User: The target is a TonB C-terminal domain-containing protein from Sphaerotilaceae. Its site mixes hydrophobic side chains on strands and loops with both acidic and basic groups. How can a helical minibinder cover the greasy parts while satisfying the charges?

The target sequence: MIPPAPVPAPAPLLGVNGLPLPKTPRTAAELRQQAAERMVAANPTHSYMGKPQDILLAIPVLEVELHADGSIKRINVLRRPGQAPETLQIAIEALHRAAPFGDVSHLPTPWTFIETFLFNDDRKFKPRTLDGG

The starting binder: QLSREEIIYRMILRLVDLLYELNREGRIKEMEETLKIIEKLAKKIPDDKDAQWFLRRYKKVFKRAQ

Predicted complex (target, then binder):
Amino acid sequence: MIPPAPVPAPAPLLGVNGLPLPKTPRTAAELRQQAAERMVAANPTHSYMGKPQDILLAIPVLEVELHADGSIKRINVLRRPGQAPETLQIAIEALHRAAPFGDVSHLPTPWTFIETFLFNDDRKFKPRTLDGG
Amino acid sequence: QLSREEIIYRMILRLVDLLYELNREGRIKEMEETLKIIEKLAKKIPDDKDAQWFLRRYKKVFKRAQ
Repeated sequence: MIPPAPVPAPAPLLGVNGLPLPKTPRTAAELRQQAAERMVAANPTHSYMGKPQDILLAIPVLEVELHADGSIKRINVLRRPGQAPETLQIAIEALHRAAPFGDVSHLPTPWTFIETFLFNDDRKFKPRTLDGG
Repeated sequence: QLSREEIIYRMILRLVDLLYELNREGRIKEMEETLKIIEKLAKKIPDDKDAQWFLRRYKKVFKRAQ
């Protein structure tokens, strides 16, 4: 049997959520940035990336505690939405779809990040971390 | 255990909740006073981008209501 030709480099591995495996963040800022990017990528029907409307529907604030491997340990609600209470559940589900967030074992404890969810009238969020202004 | 900066940020979040309640009740002078307190707290944590985002946002909203 003739040996097959050399195989080209394999495609990147995908996680169970259909995203590439998370990179290991080097800093808390990289953790926040990657987590926000993953939330948008994992939630294409519930997120947006354009300029937030001037008067937002809801602005829940969540703190995410992580295990060392970047999986979700606990989600703390730092601020509930002032209206449209269903946006809180949308945000929580979006976090679960985007997990894991990368190995954080080398970062200082506690392993947490905060995200502010900028919900528009269509009940789609933009992470504040990705909003330039 | 929360750091000093985390405590300040959580205080800002509670004051944002108060702004919404005061707005619902039409208490504009108290909203102005509350926004001044938010600004003072946010200046104690100038590197906290979440705190600065809230400050910029609610200053913009208040300016438009004038």

Expert: Burying nonpolar surface generally pays, while taking a charge out of water is costly unless it finds a partner, so both shape and polarity count. All structures and binding effects here are computed rather than measured.

User: What happens with threonine in place of Tyr20 on the binder's first helix and histidine in place of Trp53 on its third?

Expert: The modelled interaction gets far weaker, and no reliable binding arrangement emerges. Trp53 ordinarily rests against the target's Leu56, Ile59, Leu118 and Arg128 and hydrogen-bonds to Asp131, whereas Tyr20 only grazes the target. Histidine's smaller, more polar ring probably covers that patch poorly, though the two effects aren't separated.

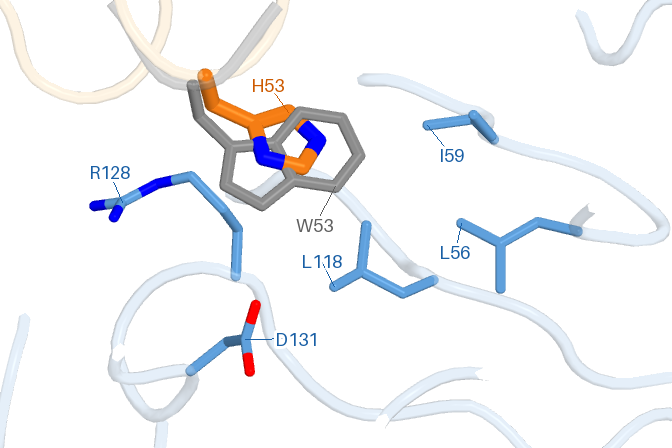
Histidine (orange) in place of Trp53 (gray), overlaid on the earlier pose, with target Leu56, Ile59, Leu118, Arg128 and Asp131 in blue. Only one of the repeated predictions is pictured each time, with dashes for its possible hydrogen bonds; a bond that most other predictions lack is treated as absent in the text.

User: And lysine in place of Arg10 with glutamate in place of Asp17, both on the first helix?

Expert: This pair is predicted to destabilize the complex greatly. Arg10 and Asp17 form salt bridges with the target's Glu63 and Arg79, respectively. Both charges are preserved, yet the binder has no dependable placement, suggesting that reach or geometry matters for at least one bridge.

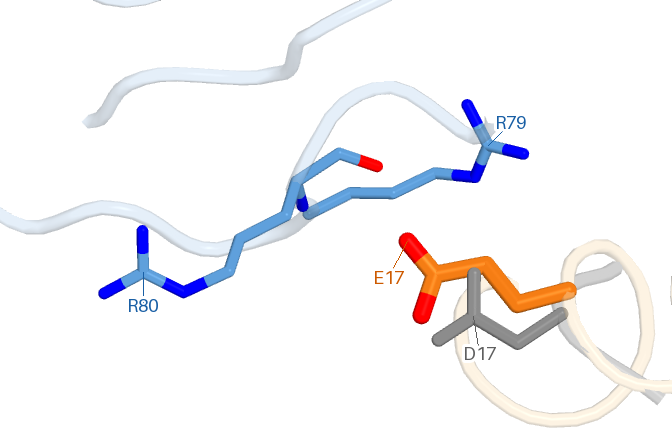
Glutamate in place of Asp17, overlaid on the earlier pose, beside target Arg79 and Arg80.

User: What about phenylalanine in place of Leu13, on the first helix, with glutamate in place of Trp53?

Expert: The modelled interaction becomes much weaker, leaving the new contacts uncertain. Leu13 fits against the target's Val61, Leu78 and Arg79, where a phenyl ring may be too bulky. Glutamate would bring a charge to the largely nonpolar patch under Trp53. Either could be responsible.

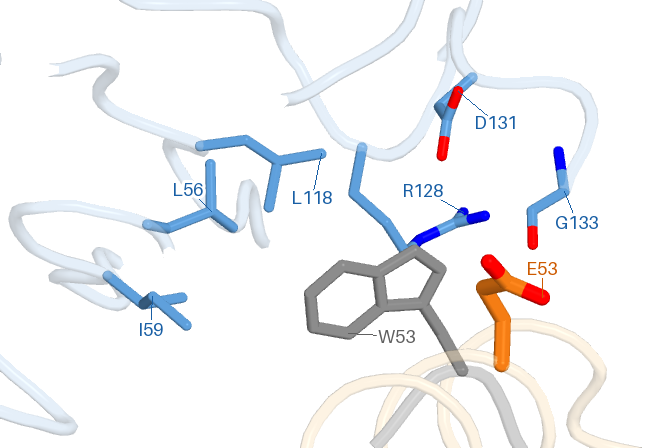
Glutamate in place of Trp53, overlaid on the earlier pose, near target Leu56, Ile59, Leu118 and Arg128.

User: How does glycine in place of Asp17 fare with methionine in place of Trp53?

Expert: Together they are predicted to destabilize the complex. The binder sits differently, and Gly17 has no lasting contact to replace the bridge to target Arg79. Met53 still meets the target's Ile59 and Arg128, but gives up Leu56, Leu118 and Asp131. Both losses plausibly contribute.

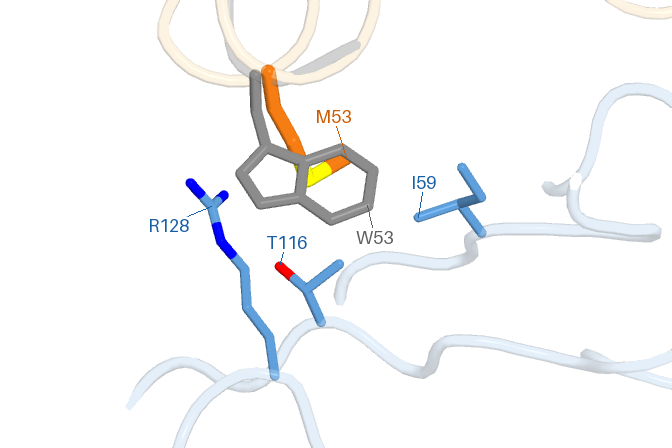
Methionine in place of Trp53, with the old binder overlaid on the new pose, near target Ile59, Thr116 and Arg128.

User: What does aspartate in place of Val16, on the first helix, do alone?

Expert: It weakens the modelled interaction. Valine only brushes target Arg79, while aspartate forms a salt bridge with it, and binder Phe54 now touches it too. However, binder Arg14 loses its hydrogen bond to the backbone of target Leu78. That loss, or placing another acid beside Asp17, may outweigh the new bridge.

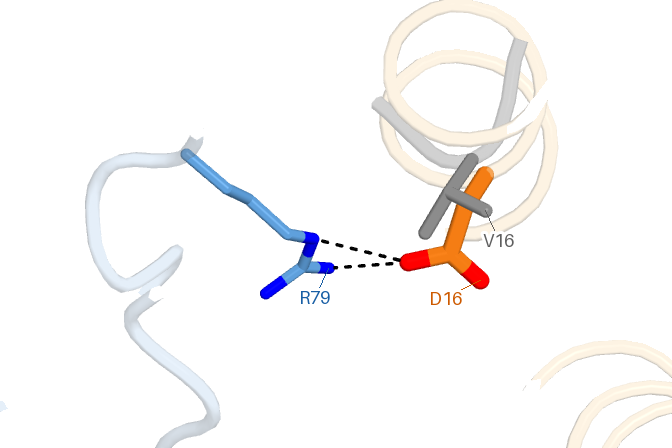
Aspartate in place of Val16, beside target Arg79.

User: And proline in place of Phe54, on the third helix?

Expert: Proline is predicted to destabilize the complex severely, and the binder cannot be placed reliably. Phe54 covers the target's Ile59, Val61 and Thr116. Proline removes that aromatic surface and lacks the backbone hydrogen-bond donor a helix uses, so both packing and helix shape may suffer.

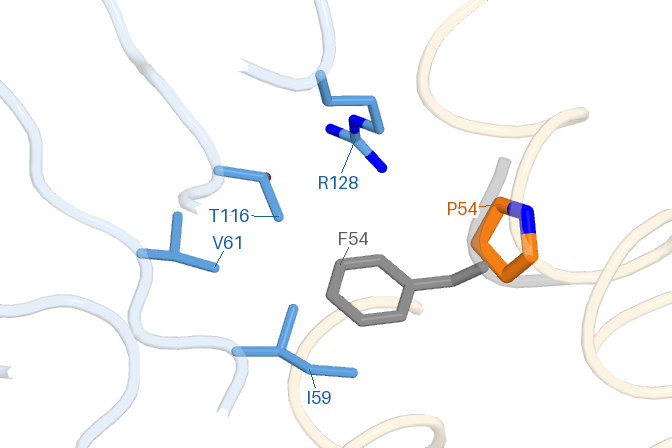
Proline in place of Phe54, with target Ile59, Val61, Thr116 and Arg128.

User: What about phenylalanine in place of Tyr9 and isoleucine in place of Val16, both on the first helix?

Expert: The modelled interaction gets stronger, making this the best design so far, and both substitutions carry forward. Tyr9 only skims the target's Val61 and Thr116, whereas Phe9 settles against Val61. Ile16, like valine, hardly meets target Arg79. Binder Asp50 also gains a hydrogen bond to target Thr116, while nearing the like-charged Glu115. Shedding the hydroxyl may suit the ring's nonpolar neighbor, but neither substitution is tested alone.

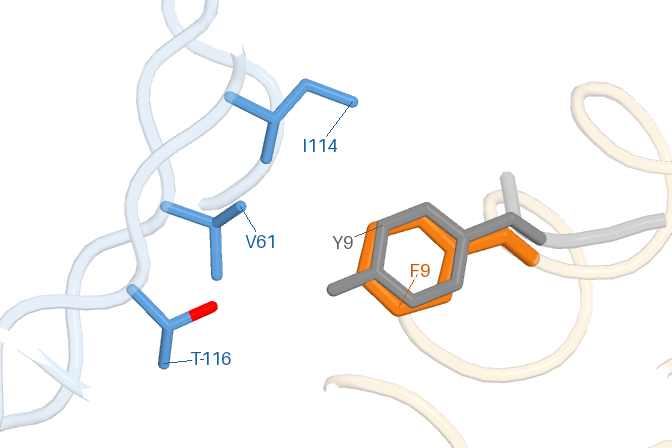
Phenylalanine in place of Tyr9, with target Val61, Ile114 and Thr116.

User: From there, what about lysine in place of Arg14 on the first helix and methionine in place of Arg56 on the third?

Expert: Relative to the best design so far, they are predicted to destabilize the complex. Arg14's hydrogen bond to the backbone of target Leu78 disappears, as does Arg56's faint contact with target Gly133. Neither replacement finds a consistent partner, and the hydrogen bond seems the likelier cost.

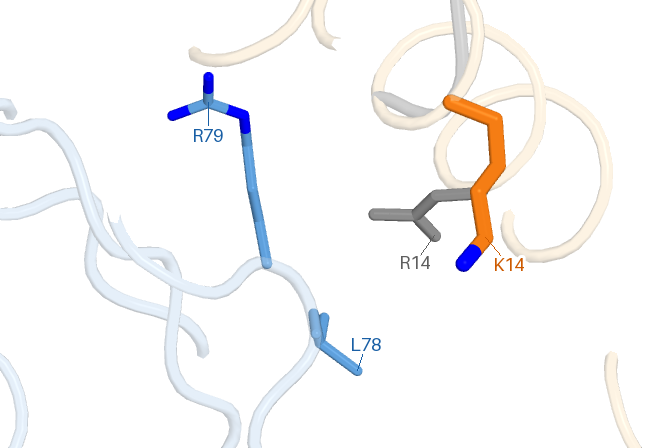
Lysine in place of Arg14, beside target Leu78 and Arg79.

User: And tyrosine in place of Trp53 with glycine in place of Arg64, near the third helix's end?

Expert: A far weaker modelled interaction results. Tyr53 keeps the target's Leu118, Arg128 and Asp131 as partners but loses Leu56 and Ile59, while glycine removes a salt bridge to target Asp54. Binder Arg14 and Asp50 also lose their hydrogen bonds. A single ring may be too small here, although glycine could share the blame.

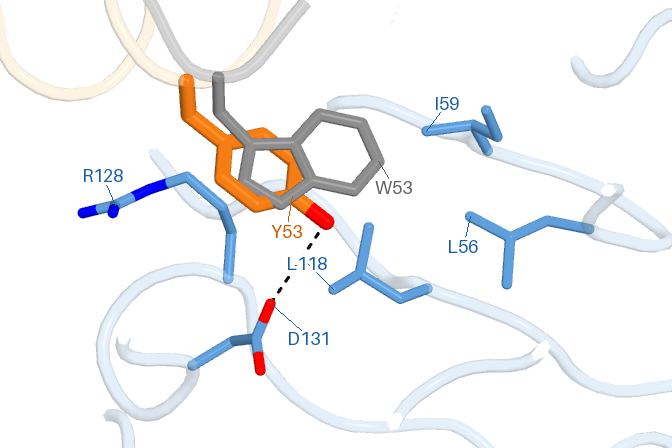
Tyrosine in place of Trp53, with target Leu56, Ile59, Leu118, Arg128 and Asp131.

User: How about leucine in place of Phe54?

Expert: It is predicted to destabilize the complex sharply, with no trustworthy arrangement remaining. Leucine is hydrophobic and comfortable in helices, so helix disruption alone seems unlikely to explain this position's sensitivity. The target's Ile59, Val61 and Thr116 appear to favor a broad, flat ring.

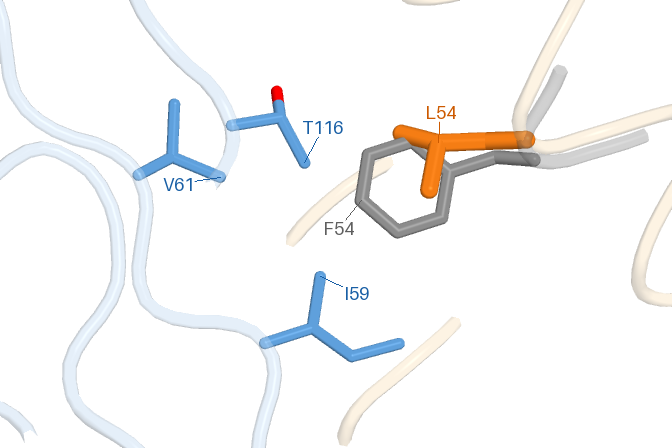
Leucine in place of Phe54, with target Ile59, Val61 and Thr116.

User: What about glutamate in place of Asp17 with methionine in place of Arg56?

Expert: The modelled interaction weakens greatly, and the binder's placement becomes uncertain. Both designs containing Glu17 behave this way, hinting that an extra methylene spoils the bridge to target Arg79. Each carries another substitution, however, so that remains an inference.

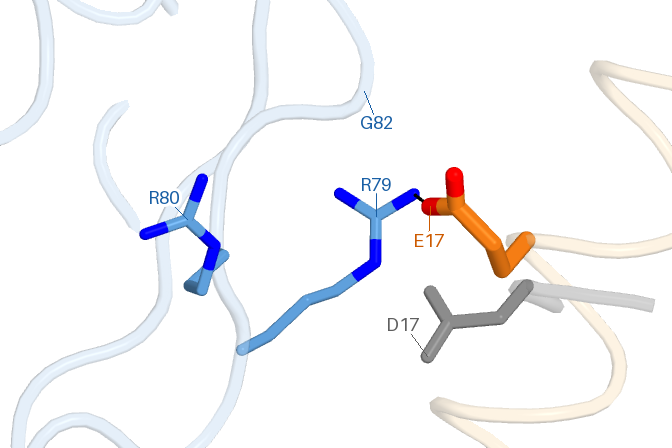
Glutamate in place of Asp17, with target Arg79, Arg80 and Gly82.

User: And isoleucine in place of Leu13 with glutamate in place of Asp50, on the third helix?

Expert: These are predicted to destabilize the complex heavily, leaving no clear binding mode. Asp50 bridges the target's Arg32 and Arg128 and hydrogen-bonds to Thr116, a network that a longer acid might not fit. Isoleucine branches nearer the backbone than leucine and might sit poorly against target Val61 and Leu78.

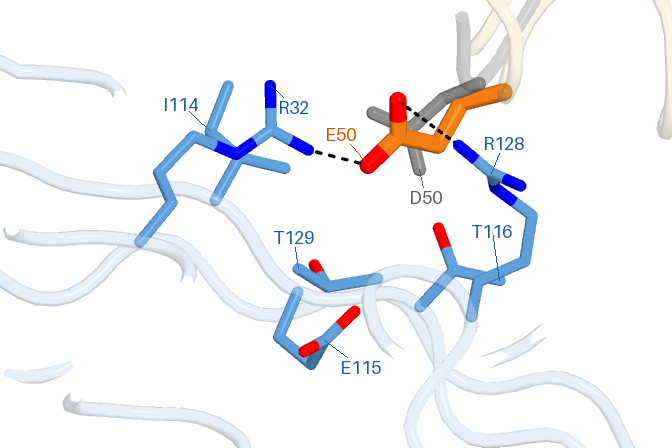
Glutamate in place of Asp50, with target Arg32, Glu115, Thr116 and Arg128.

User: What comes of aspartate in place of Arg10 with leucine in place of Ile16?

Expert: The modelled interaction gets much weaker. The binder shifts, with Asp10 pairing with target Arg79 where Arg10 pairs with Glu63. Leu16 and Leu13 now lie against target Ile59, while Phe9 and Leu13 leave target Val61. The charge reversal may pull the helix out of register, though its effect isn't isolated.

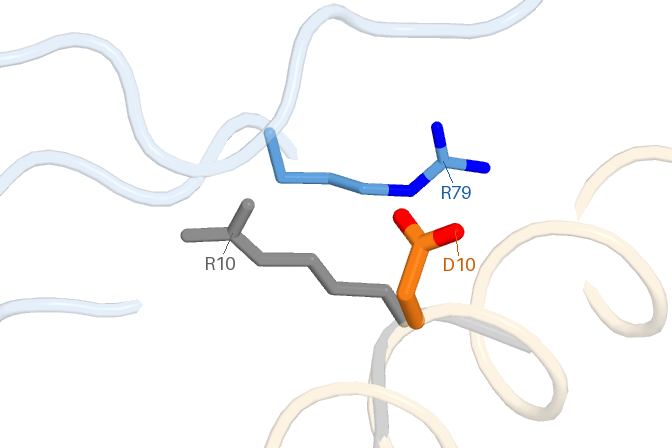
Aspartate in place of Arg10, with the old binder overlaid on the new pose, beside target Arg79.

User: And glutamate in place of Arg14?

Expert: This alone is predicted to destabilize the complex greatly. Arginine can donate a hydrogen bond to the backbone carbonyl of target Leu78. Glutamate cannot, and it makes no lasting contact. Since lysine also misses that bond, arginine's reach and guanidinium group probably matter beyond its charge.

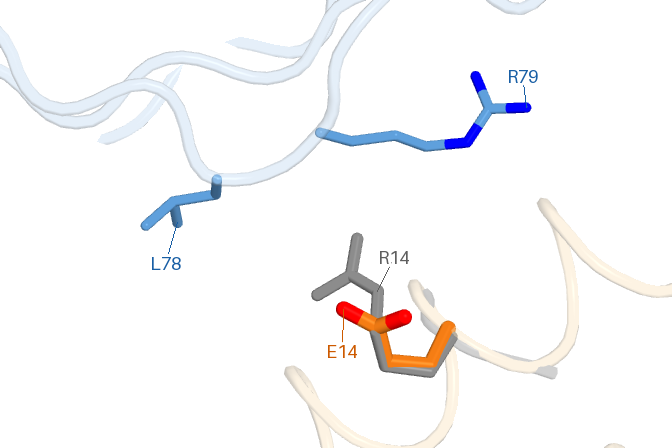
Glutamate in place of Arg14, beside target Leu78 and Arg79.

User: What about tyrosine in place of Arg57, on the third helix?

Expert: The modelled interaction gets far stronger, and this becomes the best design so far. Arg57 lies against target Asp54 and hydrogen-bonds to the backbones of Gln53 and Asp54. Tyrosine instead bonds to the backbone of target Leu56 and rests on Leu56 and Ile59. It probably gains by burying nonpolar loop surface while still satisfying a backbone group. Binder Arg56 also picks up a hydrogen bond to the backbone of target Gly133.

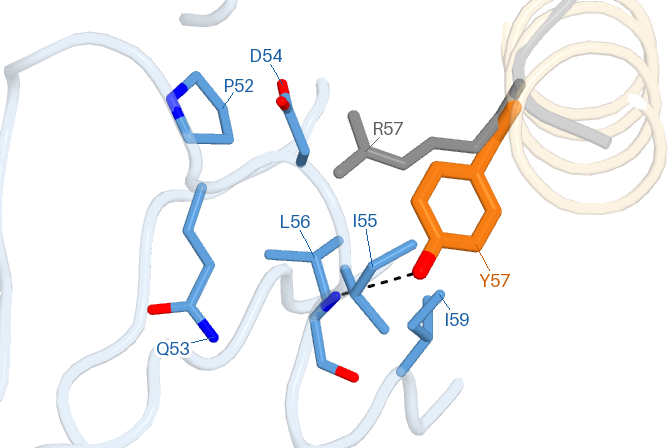
Tyrosine in place of Arg57, with target Gln53, Asp54, Leu56 and Ile59.

User: Keeping that, what about glutamine in place of Lys49 and isoleucine in place of the binder's own Val61, both on the third helix?

Expert: The modelled interaction is essentially unchanged, so neither is kept. Gln49, like lysine, only grazes target Arg128. Ile61 meets target Ile55 more fully than valine does, but Arg56 loses its bond to target Gly133, and these effects may cancel.

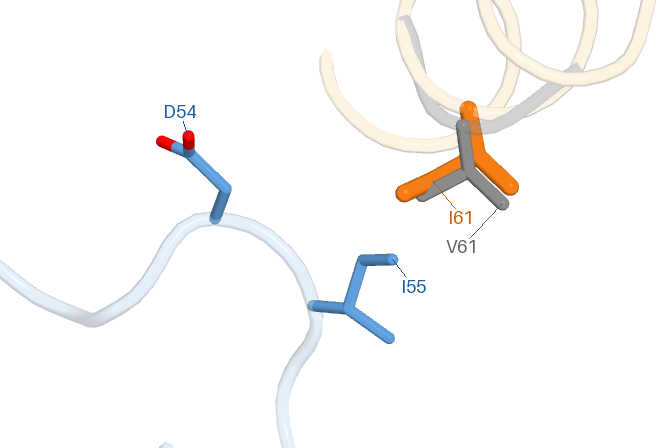
Isoleucine in place of binder Val61, beside target Asp54 and Ile55.

User: Which design is best overall?

Expert: The one with phenylalanine in place of Tyr9, isoleucine in place of Val16 and tyrosine in place of Arg57. Its modelled interaction is far stronger than the starting binder's, and its interface is predicted with confidence.

Its sequence: QLSREEIIFRMILRLIDLLYELNREGRIKEMEETLKIIEKLAKKIPDDKDAQWFLRYYKKVFKRAQ

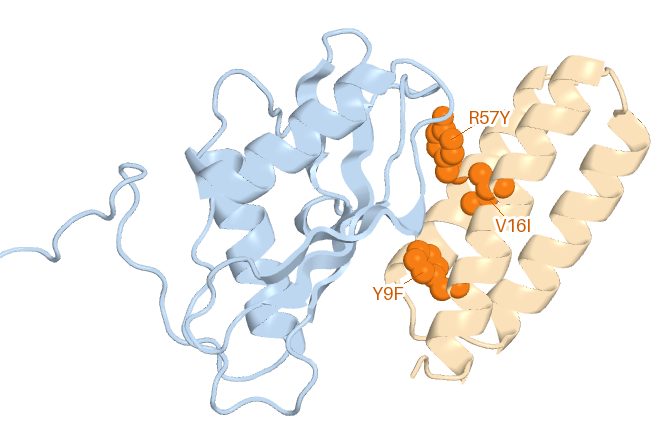
The final complex, with the target pale blue, the binder pale orange, and Phe9, Ile16 and Tyr57 as orange spheres.

User: So what does this target want from a binder?

Expert: The predictions favor an aromatic face on the third helix, with Trp53, Phe54 and Tyr57 gathered around target Ile59 and its hydrophobic neighbors. On the first helix, they favor nonpolar Phe9 and Leu13 against target Val61. Around that core, they favor matched polar partners: binder Arg10 for target Glu63, Arg14 for the Leu78 backbone, Asp17 for Arg79, Asp50 for Arg32 and Arg128, and Arg64 for Asp54.

Evidence is clearest for Arg14, Phe54 and Tyr57, where single substitutions have large effects, while the rest relies on paired ones. The predictions argue against shrinking the aromatics at binder positions 53 and 54, making positions 10, 14 or 16 acidic, or assuming that side chains of the same charge are interchangeable.